Interviewer: A tryptophan sits in a loop of our target, GspG, a major pseudopilin of type II secretion. What meets it?

The target sequence: LASLVVPNLLGSKEKADRQKAISDIVALENALDMYRLDNGRYPTTEQGLEALIQQPANMADSRNYRTGGYIKRLPKDPWGNDYQYLSPGE

The starting nanobody, numbered sequentially: EVQLVESGGGQVETGGSLRLSCQASGSTKNIPLDAWFRQRPGKEREFVATITRSGIITTYGSSVKGRFTISRDNAKSTVYLQMNSLKPEDTAVYYCYAYWRESESWGQGTQVTVSS

Predicted structure:
């Protein structure tokens, strides 16, 4: 287990972190697009990314909200921070 | 091939502000992710901020969150880093980063120096 492969994996950790962030962002944007297809708009900035995992309380008329949400869980970035969201609007 | 050029670095006193710009050229259309990294003296390069092509998703390193803001202007192929409430520990070379089609591009860096 303590082979030469382990040092190579450690040497590429920064690249793996960047690749995870890219993968997370793609998944979040795909989920936002699915939300918009179902509900006619992106979540508001106030509703946030949480709208992707449970129906926002202030959705007045959305029976089109997908049961179980649009992403299984909100990822954190590889450096331990929450992704921030700014609604593009309609 | 994408080329990135940073600008806006310089010297500023503690508590001051600077705005960094990253101009992209070459085959830059639809770059899906841009970021800023920095390398402080004697330290490894560390993450500062990232933004998607659309600007919808951002994230920040915990040491800069609330003080730095990343933004972009896709018509100008430019990504910005607004740095407020600067501290001496923000002294570093700041690098612009772009990821596209399994390729990574880095700028040559711009020096930011925050004096006490």
């Amino acid at each position: 287990l303590a082979s030469l492969v382990v040092p190579n994996l450690l040497g590429s950790k920064e690249k793996a972190d960047r690749q995870k962030a890219i993968s997370d962002i793609v998944a979040l944007e795909n989920a936002l697009d699915m939300y918009r297809l179902d509900n006619g708009r992106y979540p508001t900035t106030e509703q946030g990314l949480e709208a992707l995992i449970q129906q926002p309380a202030n959705m007045a008329d959305s029976r089109n909200y997908r049961t179980g949400g649009y992403i299984k869980r909100l990822p954190k970035d590889p450096w331990g921070n929450d992704y921030q969201y700014l609604s593009p609007g309609e | 091939e994408v080329q990135l050029v940073e600008s806006g670095g310089g010297q500023v006193e503690t508590g001051g502000s600077l705005r960094l710009s990253c101009q992209a050229s070459g085959s830059t259309k639809n770059i899906p992710l841009d970021a800023w990294f920095r390398q402080r003296p004697g330290k490894e390069r560390e993450f500062v901020a990232t933004i998607t092509r659309s600007g919808i998703i951002t994230t920040y390193g915990s040491s800069v969150k609330g003080r730095f803001t990343i933004s972009r202007d896709n018509a100008k192929s430019t990504v910005y880093l607004q740095m407020n409430s600067l501290k001496p520990e923000d002294t570093a070379v700041y690098y612009c980063y772009a990821y596209w089609r399994e390729s990574e591009s880095w700028g040559q860096g711009t020096q930011v120096t925050v004096s006490s």

Designer: The binder's framework Phe47 rests against that residue, Trp79, while CDR2 lies between a target helix and the stretch from Tyr83 to Leu86. Every structure and outcome here is a model's prediction, plausible but untested.

Interviewer: The first round changes isoleucine 57 to threonine, in CDR2, where it touches target Leu28 and Tyr83. How does that compare?

Designer: It probably falls far short of the start. No reliable pose emerges, suggesting this greasy patch dislikes a small polar group.

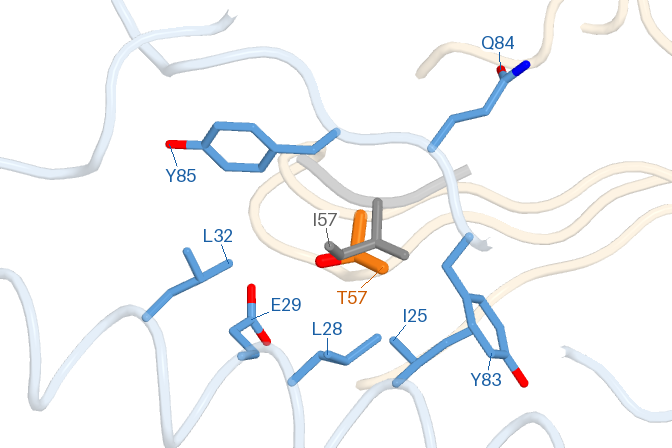
Isoleucine 57 to threonine near target Leu28 and Tyr83, with the old side chain gray, the new orange and the target blue. Only one of the repeated predictions is pictured each time, with dashes for its possible hydrogen bonds; the description keeps to bonds found in a majority of the models.

Interviewer: Next come threonine 52 to valine and isoleucine 57 to methionine. Thr52, also in CDR2, touches target Ile25 and hydrogen-bonds to Glu29. Up, down or flat?

Designer: Flat, by prediction. Val52 loses the hydrogen bond while Met57 adds target Ile25 and Leu49, so the effects may cancel.

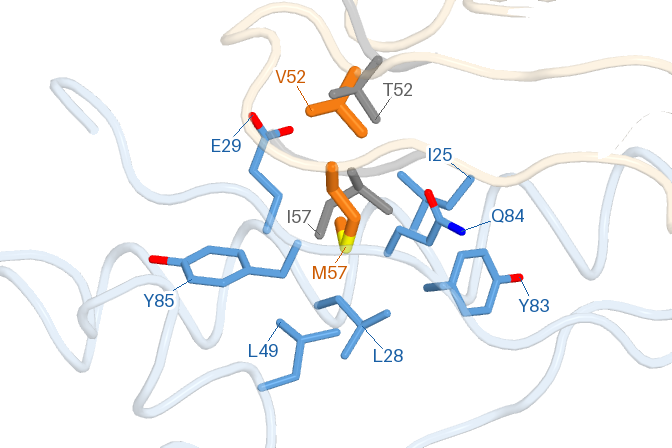
Threonine 52 to valine and isoleucine 57 to methionine, with target Ile25, Glu29 and Leu49.

Interviewer: Binder Thr58 pairs its backbone with target Gln84. Which way does threonine 58 to isoleucine push binding?

Designer: Nowhere, in the model. The hydrogen bond survives, needing no particular side chain.

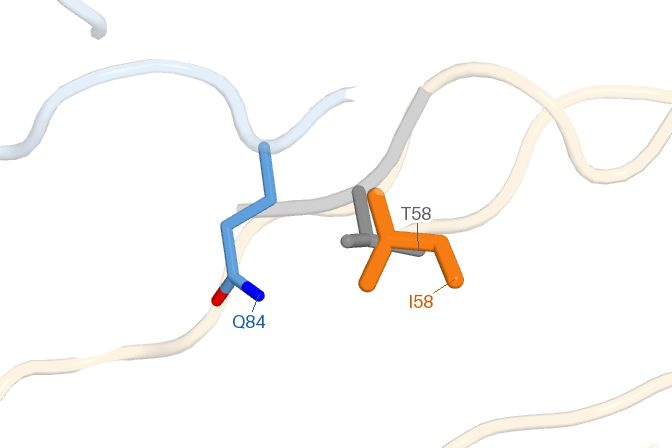
Threonine 58 to isoleucine beside target Gln84.

Interviewer: Assess tyrosine 99 to phenylalanine, in CDR3, against target Ile22.

Designer: It probably matches the start. The ring still meets Ile22, so the hydroxyl seems dispensable.

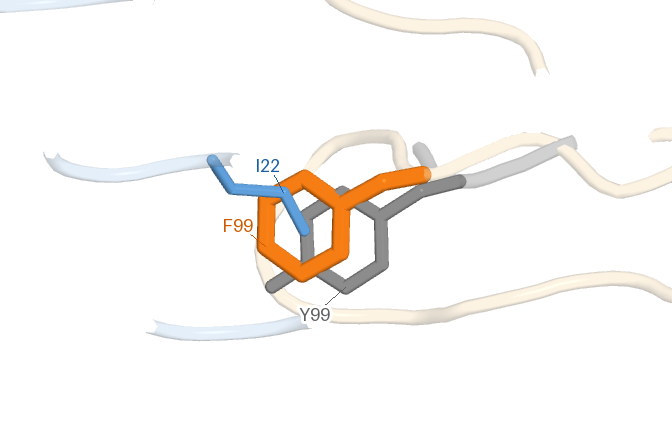
Tyrosine 99 to phenylalanine beside target Ile22.

Interviewer: Thr59, in CDR2, hydrogen-bonds to target Asp77 and touches Tyr83. Up, down or flat for threonine 59 to tryptophan?

Designer: Flat is the prediction. Trp59 keeps both and reaches target Trp79, but binder Arg45 loses its salt bridge to Glu14, perhaps offsetting that.

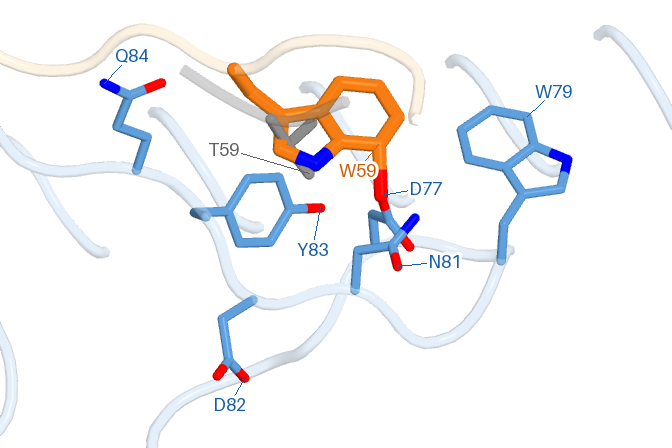
Threonine 59 to tryptophan among target Asp77, Trp79 and Tyr83.

Interviewer: Where does threonine 52 to lysine send binding, beside target Ile25 and Glu29?

Designer: Downward, the model says, with no dependable pose. Despite the nearby acid, lysine is probably too long.

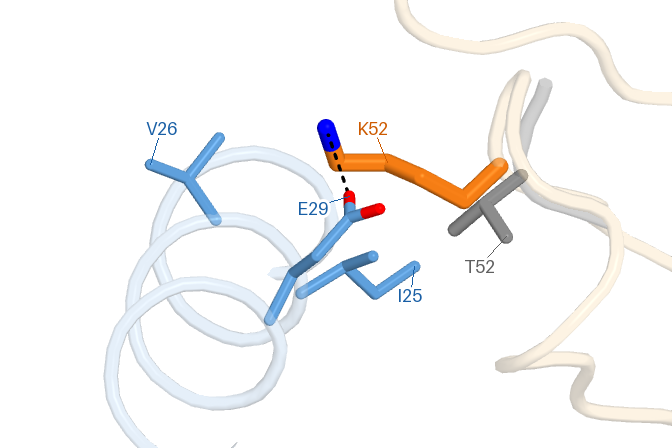
Threonine 52 to lysine near target Ile25 and Glu29.

Interviewer: Evaluate isoleucine 57 to proline with tyrosine 99 to glutamate, replacing contacts to target Leu28, Tyr83 and Ile22.

Designer: They probably underperform the start, and the pose is uncertain. Proline could distort CDR2, or glutamate sit badly by Ile22; the two can't be separated.

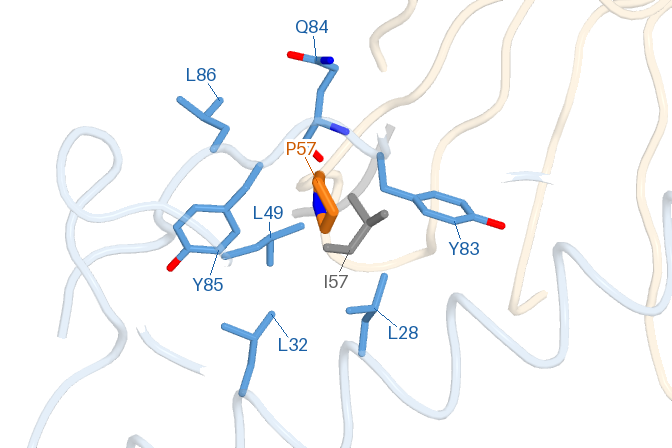
Isoleucine 57 to proline, overlaid on the earlier design's pose, near target Leu28 and Tyr83.

Interviewer: Tyrosine 99 to glycine removes the ring on target Ile22. Up, down or flat?

Designer: Up, by prediction, making this the best design so far. Gly99 only grazes Ile22, but binder Leu33 reaches target Ala21, Phe37 reaches Trp79, and Trp100's backbone hydrogen-bonds to Gln19. Losing the ring may let the surfaces settle closer.

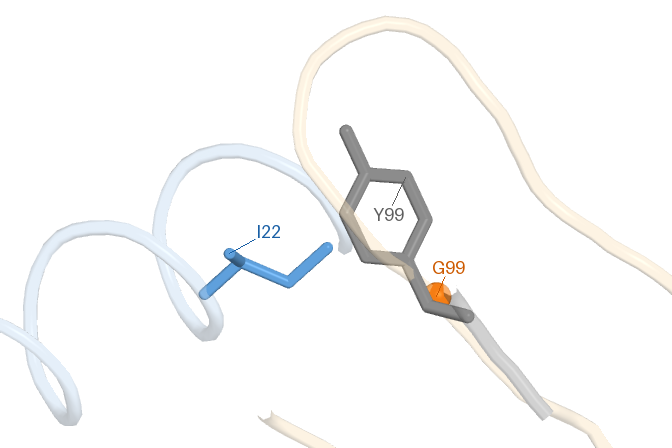
Tyrosine 99 to glycine beside target Ile22.

Interviewer: With Gly99 kept, which way does serine 54 to lysine move binding? That CDR2 serine hydrogen-bonds to target Glu29.

Designer: Predicted binding stays put. Lysine trades that bond for a salt bridge to target Asp33, apparently an even exchange.

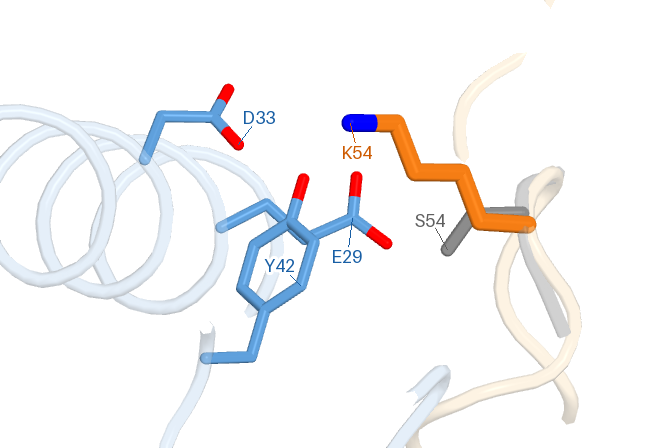
Serine 54 to lysine near target Glu29 and Asp33.

Interviewer: Assess isoleucine 56 to arginine. This CDR2 residue touches target Tyr85 and Pro88 and pairs its backbone with Leu86.

Designer: It probably outperforms the best design so far by a wide margin, and replaces it. Arginine keeps those contacts, adds target Tyr42, and forms salt bridges with Glu29 and Asp33. Its long stem and charged tip seem suited to aromatics bordered by acids.

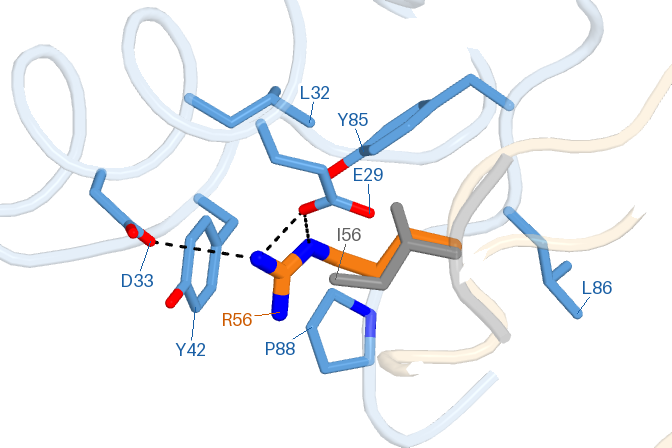
Isoleucine 56 to arginine among target Glu29, Asp33, Tyr42 and Tyr85.

Interviewer: Now threonine 58 to aspartate, at the backbone pairing with target Gln84. Up, down or flat?

Designer: Sharply down, as modelled. The pairing holds, though binder Tyr60 leaves Gln84. That hardly explains the drop; since isoleucine is tolerated, the charge may be responsible.

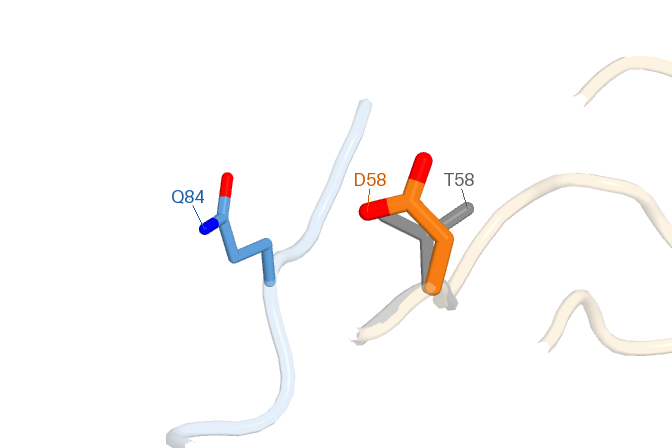
Threonine 58 to aspartate beside target Gln84.

Interviewer: Which direction for arginine 56 to tyrosine, at the bridges to target Glu29 and Asp33?

Designer: Downward, in the prediction. Tyrosine retains the packing and backbone bond but neither salt bridge, which points to charge as arginine's advantage.

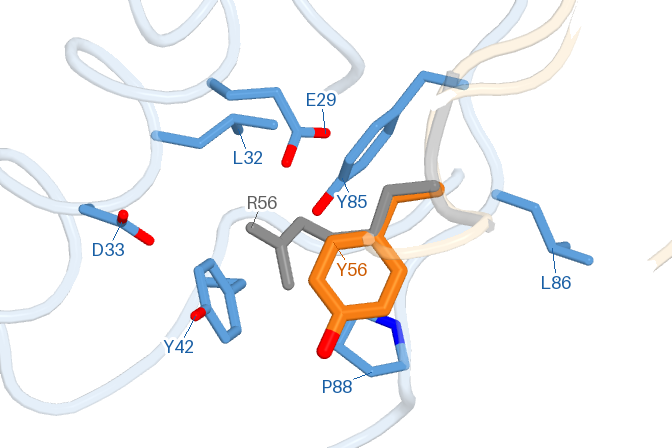
Arginine 56 to tyrosine near target Glu29, Asp33 and Tyr85.

Interviewer: Evaluate threonine 52 to isoleucine, against target Ile25 and Glu29.

Designer: It probably trails the best design so far badly. Binder residues 52, 54 and 57 all lose Glu29. Valine also lacks the hydroxyl and was tolerated, albeit alongside Met57, so bulk is the likelier cause.

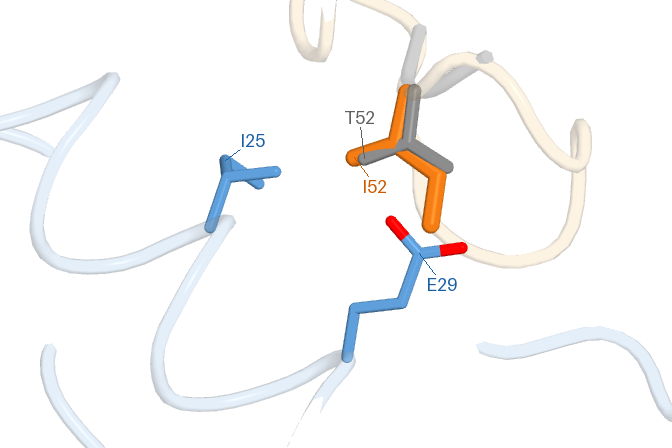
Threonine 52 to isoleucine near target Ile25 and Glu29.

Interviewer: Take serine 54 to tyrosine with isoleucine 57 to valine. The serine bonds to target Glu29; the isoleucine now touches Leu28, Glu29, Leu32 and Tyr83. Up, down or flat?

Designer: Down, the model says. Tyr54 finds no stable partner, and Val57 touches Ile25 and Tyr83 but neither leucine. Either loss could matter.

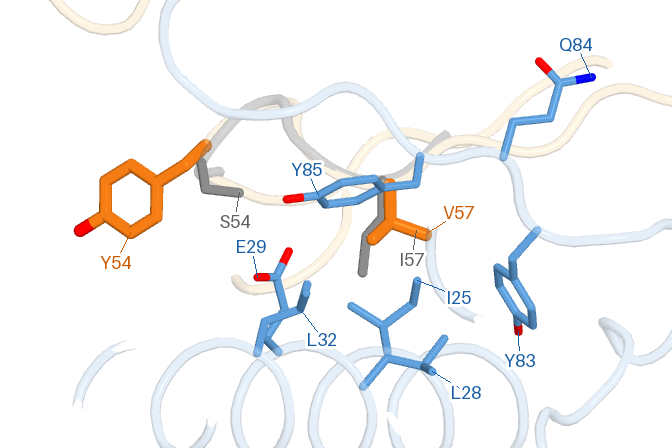
Serine 54 to tyrosine and isoleucine 57 to valine, with target Leu28, Glu29 and Tyr83.

Interviewer: Arg101, in CDR3, only brushes target Gln19 and Ile22. Where does arginine 101 to glutamine push binding?

Designer: Nowhere, by prediction. Glutamine is equally peripheral, so the charge seems unimportant.

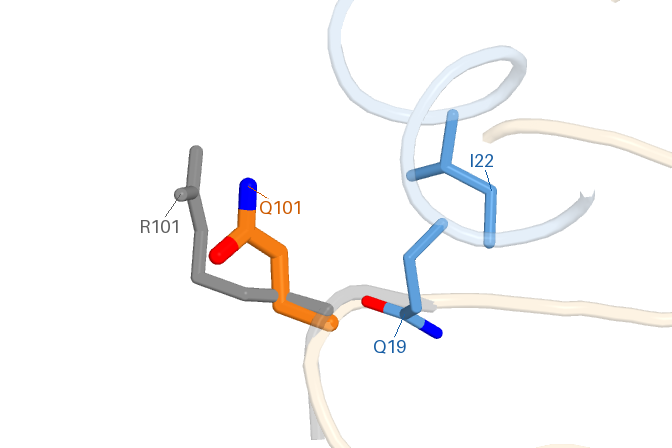
Arginine 101 to glutamine near target Gln19 and Ile22.

Interviewer: And arginine 101 to lysine, at the same glancing contact?

Designer: It probably matches the best design so far. Lysine skims the same residues, likely too lightly to matter.

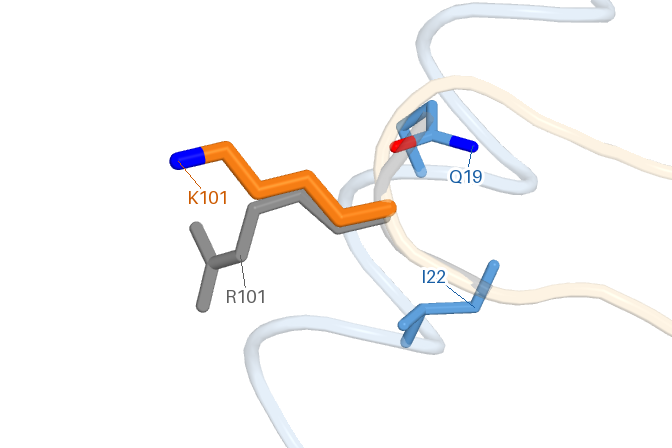
Arginine 101 to lysine near target Gln19 and Ile22.

Interviewer: Consider threonine 52 to serine with threonine 59 to serine. They hydrogen-bond to target Glu29 and Asp77 respectively. Up, down or flat?

Designer: Up, as computed, and both are carried forward. The hydrogen bonds persist, and binder Ile57 gains target Ile25 as Pro32 and Leu33 leave it. Shedding methyl groups may ease CDR2's fit, though neither substitution can be credited alone.

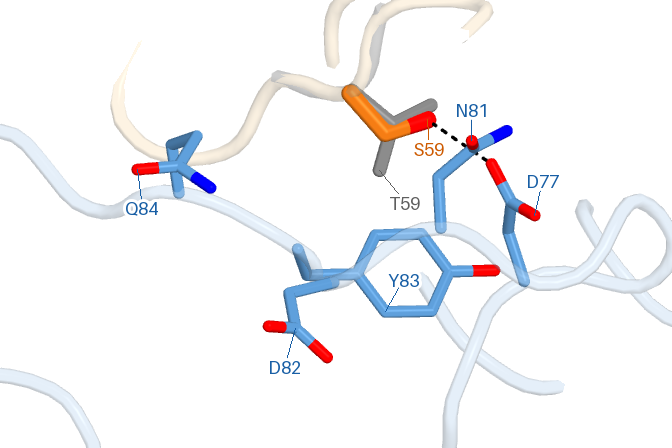
Threonine 59 to serine near target Asp77 and Tyr83.

Interviewer: Which way do arginine 56 to proline and isoleucine 57 to threonine push binding? One bridges the target's acids; the other touches Ile25, Leu28, Glu29, Leu32 and Tyr83.

Designer: Steeply downward, in the model. Pro56 loses both salt bridges and Tyr42, while Thr57 keeps only Ile25 and Tyr83. Both losses plausibly contribute.

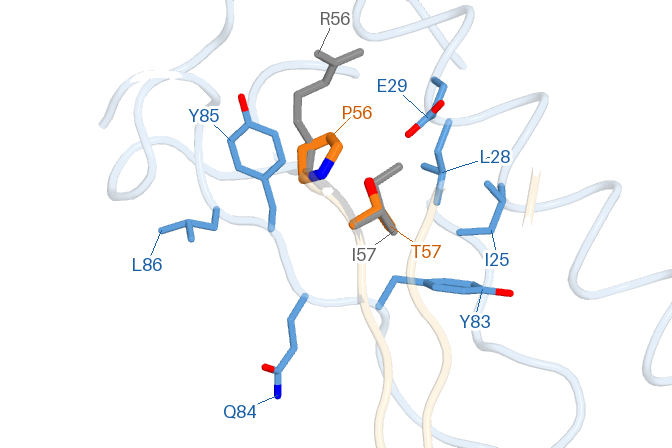
Arginine 56 to proline and isoleucine 57 to threonine, with target Leu28, Glu29 and Tyr83.

Interviewer: Which design is best overall?

Designer: The one carrying Ser52, Arg56, Ser59 and Gly99, predicted to bind far better than the start.

Its sequence: EVQLVESGGGQVETGGSLRLSCQASGSTKNIPLDAWFRQRPGKEREFVATISRSGRITSYGSSVKGRFTISRDNAKSTVYLQMNSLKPEDTAVYYCYAGWRESESWGQGTQVTVSS

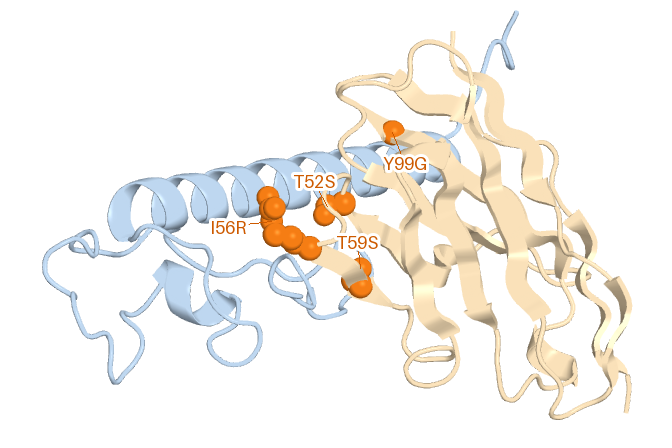
The final complex, target pale blue and binder pale orange, with side chains that differ from the start as orange spheres.

Interviewer: So what does this target want?

Designer: The predictions favor a CDR2 whose backbone pairs with target Gln84 and Leu86. They favor arginine at binder position 56, reaching Glu29 and Asp33, and a sizeable hydrophobic residue such as isoleucine at 57, against Leu28 and Tyr83. Small hydroxyl side chains suit 52 and 59, bonding to Glu29 and Asp77, though 59 also accepts tryptophan. Glycine beats an aromatic ring at 99, while 101 seems indifferent. Framework aromatics cover target Trp79 and Arg18, contacts no substitution probes directly. The predictions argue against bulk at 52, losing the positive charge at 56, threonine at 57 and aspartate at 58.